Recognition of an RHS repeat protein by a helical minibinder

A surface built largely of strands poses a problem of mixed chemistry: greasy side chains lie beside charged ones, and a partner must cover the former without burying the latter unpaired. The target here, an RHS repeat domain-containing protein from Enterobacteriaceae, offered such a surface. The binder was a 63-residue miniprotein that met it with two helices. All structures and binding effects described were inferred by computation, and none was measured.

Target sequence: MRADGGAETFRYDGEGKIALHTGAMGQTTRYRHGAFDLLREVEDAGGQRILCHYDGAARLTQLTRSGNQQWRLHYDAAGQMAGEEDWSGRRTVYIRDEQGRLAEKHRPDGSVWRYAR

Starting binder sequence: QEEDPNATDEDKRLRLFENLGKTINILPKPSKSKKGKKRRKKARKLLVKQMKKVYEVFDKASQ

Backbone model:
Amino acid sequence: MRADGGAETFRYDGEGKIALHTGAMGQTTRYRHGAFDLLREVEDAGGQRILCHYDGAARLTQLTRSGNQQWRLHYDAAGQMAGEEDWSGRRTVYIRDEQGRLAEKHRPDGSVWRYAR
Amino acid sequence: QEEDPNATDEDKRLRLFENLGKTINILPKPSKSKKGKKRRKKARKLLVKQMKKVYEVFDKASQ
């Protein structure tokens, strides 16, 4: 039969969304869903929680830990990620070509990396 | 020609966050089709892996 260290398990809420994952070593991760059935909170085995925030189009725009650490995500008109900001406010910008491929990175120090195509 | 996506945390974070957004958008949408149910099951497993990496991003940056 299956030992606790040999298999992972998943439990679901009444609407079929993931609520609990137990890893092969017995470690648990909890998932809470909220309005519009969107994922709102994840809590790892150590009790650390990440909160998920969304814009009006239900796109993930922010991940928050401990209430004062946040990571922000920005999207272009095509729905691809166009930027991020770490909790120190350091911003990275991603620029895409007409085919949606990454063409440039603009780093927080002002440097620019350009991809050859 | 470009090795940057395999060599930098920036490119790994970009891929992680883009893929996470896609995974989350699948989870709340119910499906009656076999393909849709399989896609949701796969997305649940992928979410677990992606959130582990998100915790690593926060842990690394908190140092």

In the starting model, binder helix 1 laid L14 and F17 against a patch around target M81, while its E10, D11, R13 and E18 formed salt bridges. Helix 2 ran from target F10 and Y12 across I50 to W71 and W87. Each trial altered the current lead, meaning the best design so far, and every change refers to the binder.

Trial 1, E2M/F58S, was flagged as probably binding far more loosely than the current lead. Binder F58, in helix 2, had rested against target I50, L63, R65, Q69 and W71, whereas the loop residue E2 only grazed target W113. The variant could not be placed reliably on the target. Trading a well-surrounded aromatic ring for a small polar serine seemed the likelier cause, although the changes were not separated.

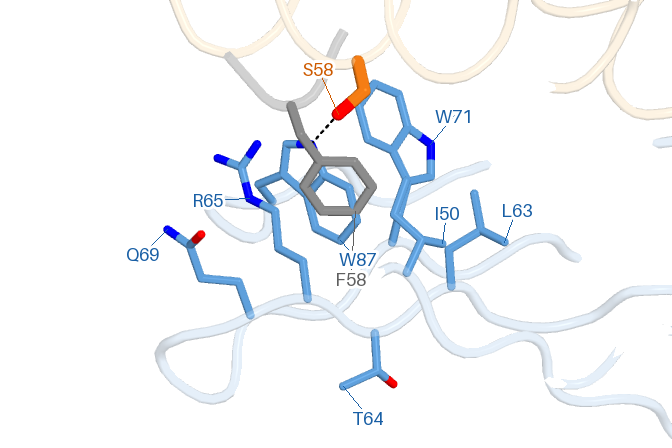
F58S, with the old side chain in gray, the new one in orange and target residues, including I50, L63, R65 and W71, in blue. Each close-up shows one of several predicted models, with close polar atoms joined by dashes; the text follows the consensus of the predictions, so the two can differ.

With L27G/L47M in trial 2, binding was likely to be much poorer. Binder L27, in helix 1, had brushed target K17, and L47, in helix 2, had lain against target Y31 and L39. No dependable binding mode emerged. Glycine can destabilize a helix, and methionine is more flexible than leucine, so either change could have contributed.

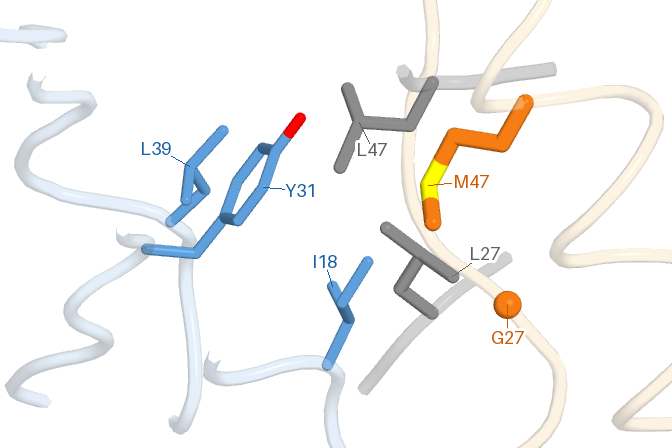
L47M and L27G, overlaid on the earlier design's pose, with target I18, Y31 and L39.

After Y55F in trial 3, predicted affinity stood far below that of the current lead. Binder Y55, in helix 2, had touched target D44, Q48 and I50 and hydrogen-bonded to the backbone of target V42, D44 and Q48. Phenylalanine lacks the hydroxyl for such bonds. Their loss may have mattered in this particular sequence, but the variant's placement was too uncertain to tell.

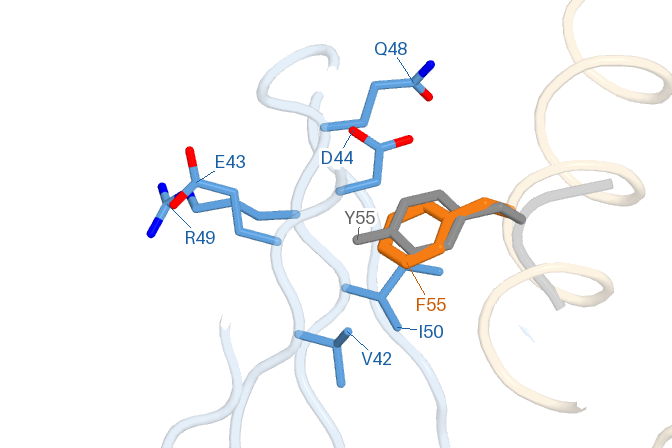
Y55F beside target V42, D44, Q48 and I50.

Against the current lead, the G21D variant of trial 4 lost heavily on predicted affinity. Binder G21, in helix 1, had made no lasting contact, and the aspartate variant had no trustworthy pose. A carboxylate demands room and polar partners that glycine does not, but the contacts did not explain the result.

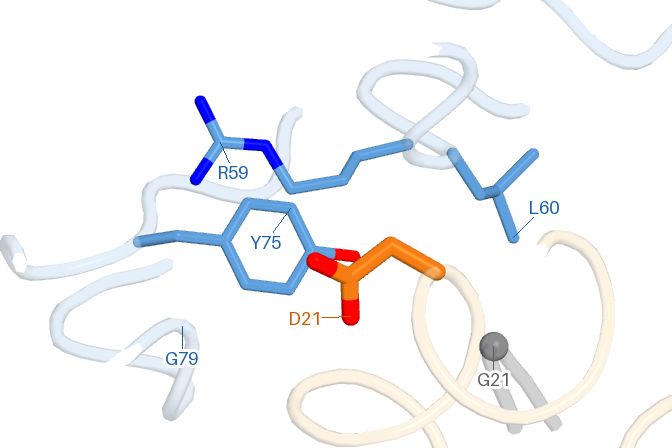
G21D, overlaid on the earlier design's pose, with target R59, L60, Y75 and G79.

With G21D/R44E in place in trial 5, the binder was expected to bind better, and this variant became the current lead. Where glycine had offered nothing, binder D21 formed a salt bridge with target R59, hydrogen-bonded to the backbone of target L60 and touched target Y75. In helix 2, R44 had leaned on target Y12 and bonded to the backbone of target G16; E44 instead met target F10 and Y12 and hydrogen-bonded to the latter. Binder V48 and V54 lost contact with target Y31 and I50, respectively. Since G21D alone had fared badly, R44E made the difference in that background, though whether D21 then helped remained unknown.

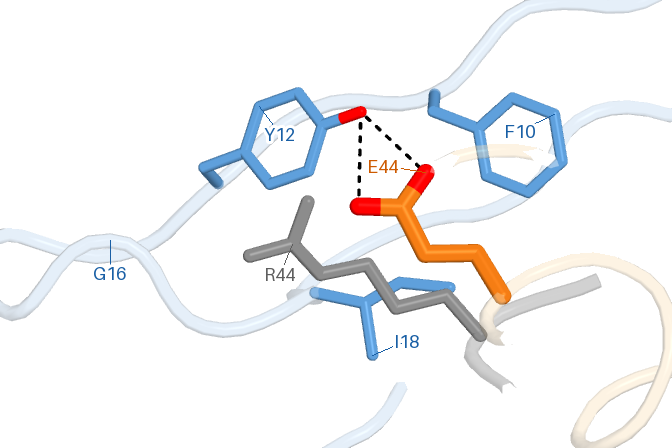
R44E beside target F10, Y12, G16 and I18.

Trial 6, N25Q/Y55F, was predicted to bind more tightly than the current lead, and both changes were carried forward. Binder N25, in helix 1, had touched target L38 and hydrogen-bonded to target Y54 and the L39 backbone; the longer Q25 bonded to the backbone of target A58. Binder F55 gave up the tyrosine's hydrogen bonds but lay against target V42, E43, D44, Q48 and I50. Elsewhere, binder E10 gained contact with target Y94, and binder D21 lost its salt bridge. Y55F, so costly in trial 3, was thus accommodated alongside D21, Q25 and E44, which suggested that the need for the hydroxyl depended on context.

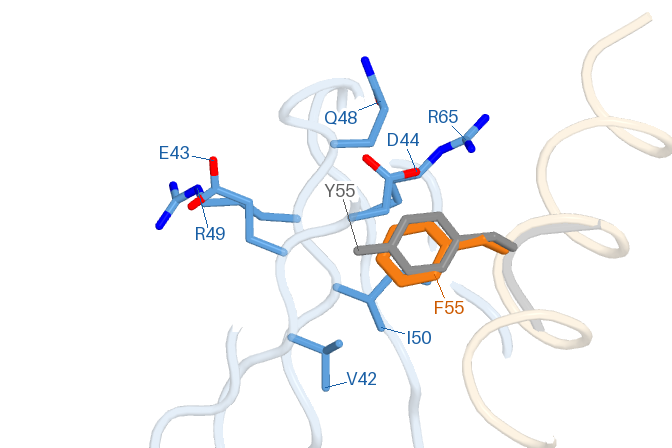
Y55F among target V42, E43, D44, Q48, I50 and R65.

When F55V was made in trial 7, binding was expected to be poorer. The ring had spread over the target surface between V42 and I50, whereas valine only skimmed target D44, I50 and R65. Binder E10 also lost its packing against target Y94. Valine was presumably too short to fill a site that either aromatic residue could cover.

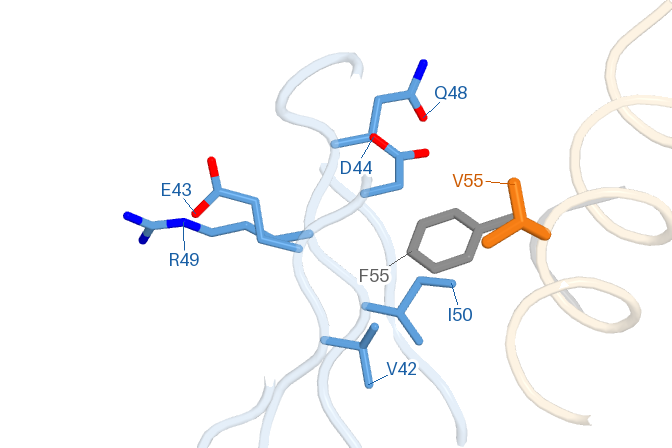
F55V with target V42, E43, D44, Q48 and I50.

Computed affinity after L47V, in trial 8, fell far below that of the current lead. Leucine had reached target Y31 and L39, but valine held no stable contact. Binder E10 also let go of target Y94, and binder F58 of target Q69, although binder S62 gained a hydrogen bond to target R65. Hydrophobicity alone appeared insufficient here: valine is shorter, and its branching next to the backbone suits a helix less well.

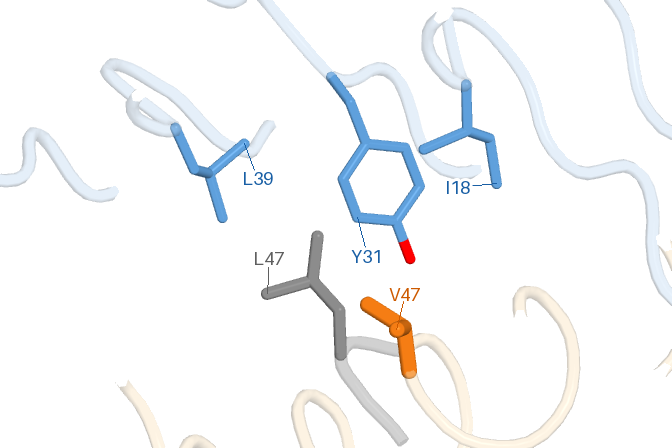
L47V near target I18, Y31 and L39.

In trial 9, the I24V/F58L variant lost to the current lead on modelled affinity. Binder V24, in helix 1, kept the isoleucine's contacts with target L39 and Y54. Binder L58 still met target I50, L63, W71 and W87, and its backbone hydrogen-bonded to target R65 and W87, but the ring's packing against R65 and Q69 was gone. Binder V57 and E10 also parted from target W71 and Y94, respectively. Thinner coverage around position 58 was a plausible cause, though I24V could not be excluded.

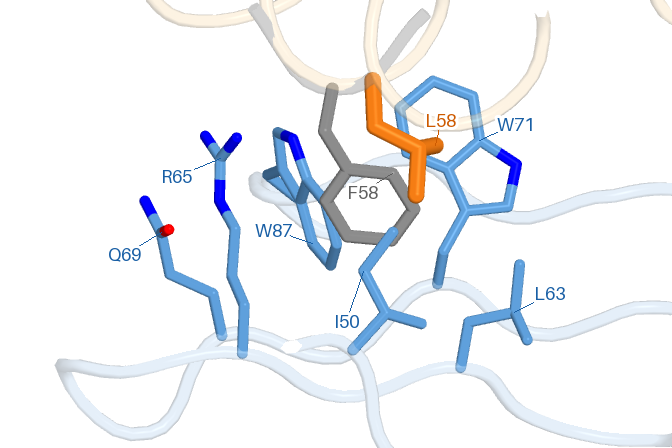
F58L among target I50, L63, R65, Q69, W71 and W87.

With P28A in place in trial 10, the binder was predicted to hold the target better, and the variant became the current lead. Binder P28, in helix 1, had touched target D37; alanine touched both D37 and L38. The backbone of neighbouring binder L27 gained a hydrogen bond to target K17, while binder E10 lost its packing against target Y94. Proline restricts the backbone and lacks an amide hydrogen, so its removal may have let this stretch settle against the target.

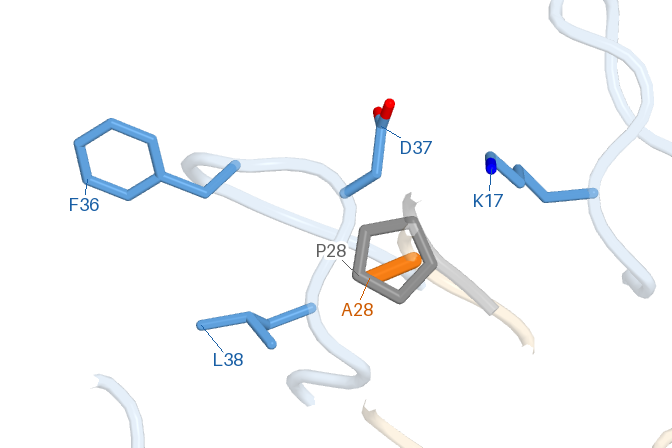
P28A beside target K17, F36, D37 and L38.

Trial 11, K41V/D59E, was probably indistinguishable from the current lead in computed affinity and was not retained. In helix 2, K41 had only grazed target Y12, and valine made no persistent contact. Binder E59 preserved the aspartate's salt bridge with target R65. Binder A28 slipped away from target L38 without evident cost.

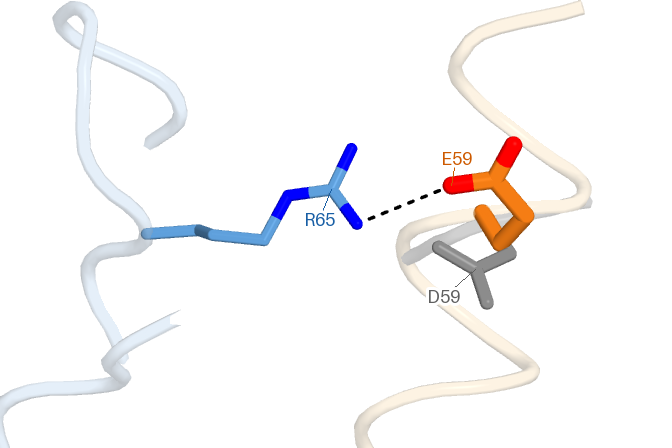
D59E with target R65.

With E2D in trial 12, binding was likely to be comparable, and the current lead stood. Either acid in this binder loop merely brushed target W113, so shortening the side chain altered little at the interface.

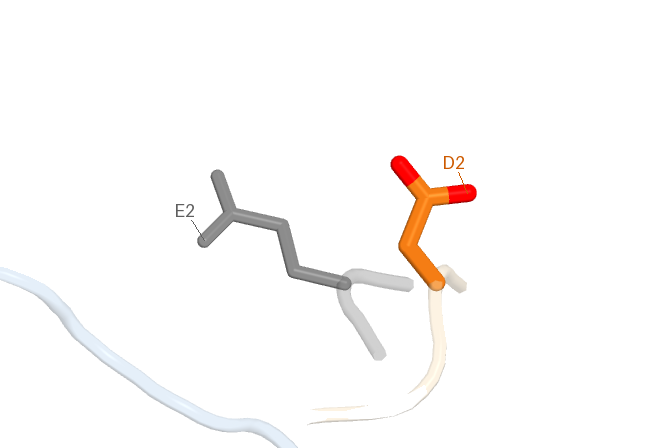
E2D, with the old binder overlaid on the new pose and no target residue close enough to draw.

Predicted affinity after E2S/I24L, in trial 13, stood level with that of the current lead, and neither change was kept. Binder S2 remained at the fringe of target W113. Binder L24 retained target L39 and Y54 and added L60, while binder E10 lost its backbone bond to target Y94 and binder A28 its contact with target L38. Position 24 appeared to accept either isomer.

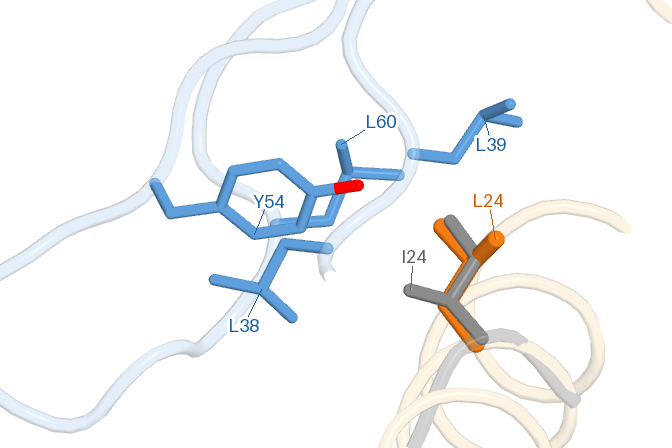
I24L among target L38, L39, Y54 and L60.

Against the current lead, the D59E variant of trial 14 tied on modelled affinity and was set aside. The salt bridge to target R65 again survived, although binder A7 lost a backbone hydrogen bond to target K105. The flexible arginine could presumably reach an acid of either length.

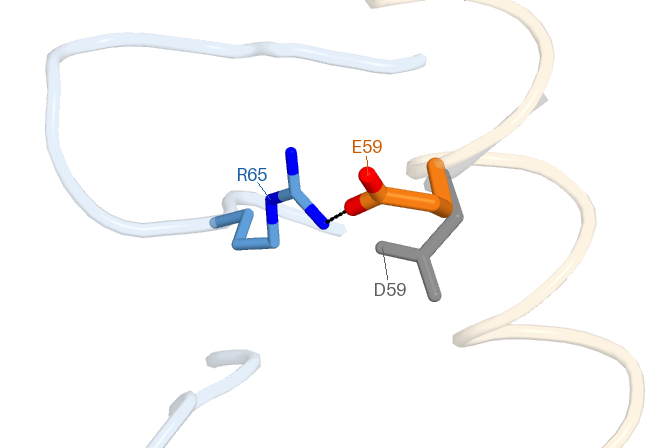
D59E beside target R65.

With A28L in place in trial 15, the binder was expected to bind about as well, and alanine stayed. Leucine met the same target residues, D37 and L38, while binder I24 lost contact with target L39 and binder A7 its bond to target K105. The tie suggested that the gain in trial 10 owed more to removing proline than to alanine's small size.

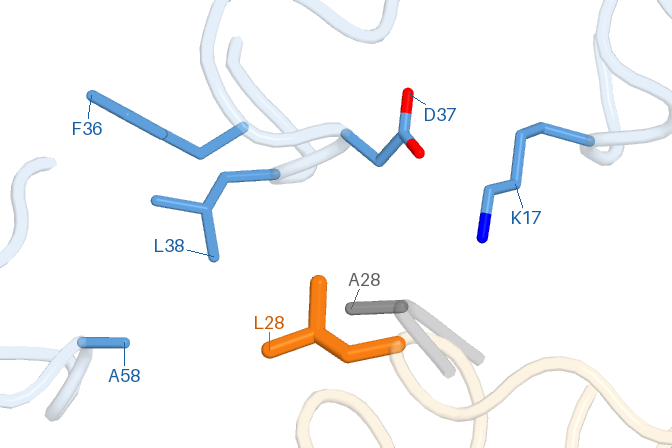
A28L with target K17, F36, D37, L38 and A58.

Trial 16, R40E/E44K, was flagged as probably equal to the current lead in predicted binding and was not adopted. Binder R40, in helix 2, had sat near the like charge of target K17; glutamate removed that pairing but found no steady partner. Binder K44 stayed against target Y12, exchanging the glutamate's hydrogen bond to that residue and its contact with target I18 for a bond to the target G16 backbone, much like the original arginine. Relief of repulsion might have offset a loss at position 44, or both changes might have been neutral.

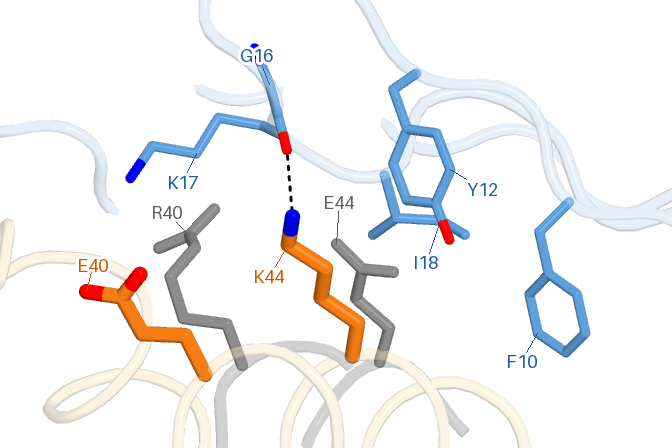
E44K and R40E with target F10, Y12, G16, K17 and I18.

The best design overall was the one from trial 10, carrying G21D/N25Q/P28A/R44E/Y55F. It was predicted to bind far better than the starting design, and its interface was modelled with confidence.

Final binder sequence: QEEDPNATDEDKRLRLFENLDKTIQILAKPSKSKKGKKRRKKAEKLLVKQMKKVFEVFDKASQ

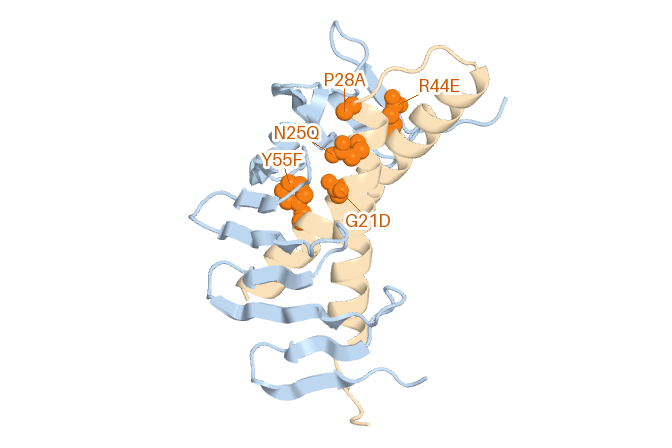
The final complex, with the target in pale blue, the binder in pale orange and side chains that differ from the start as orange spheres.

For this target, the predictions favored substantial nonpolar side chains along binder helix 2: leucine at 47 against target Y31 and L39, an aromatic ring at 55 over target D44, Q48 and I50, and phenylalanine at 58 beside target L63 and W71. Binder L14, F17, L20 and M51 extended that surface, and the acids at 4, 10, 11 and 18 paired with target K105, R107 or R96, although none of these positions was varied. Isoleucine or leucine served at binder position 24, alanine or leucine at 28, and either acid at 59. D21 with E44, and Q25 with F55, were favored as pairs, and G21D or Y55F alone in the starting sequence was strongly disfavored. The other features to avoid, by these predictions, were proline at 28 and smaller side chains at 47, 55 and probably 58.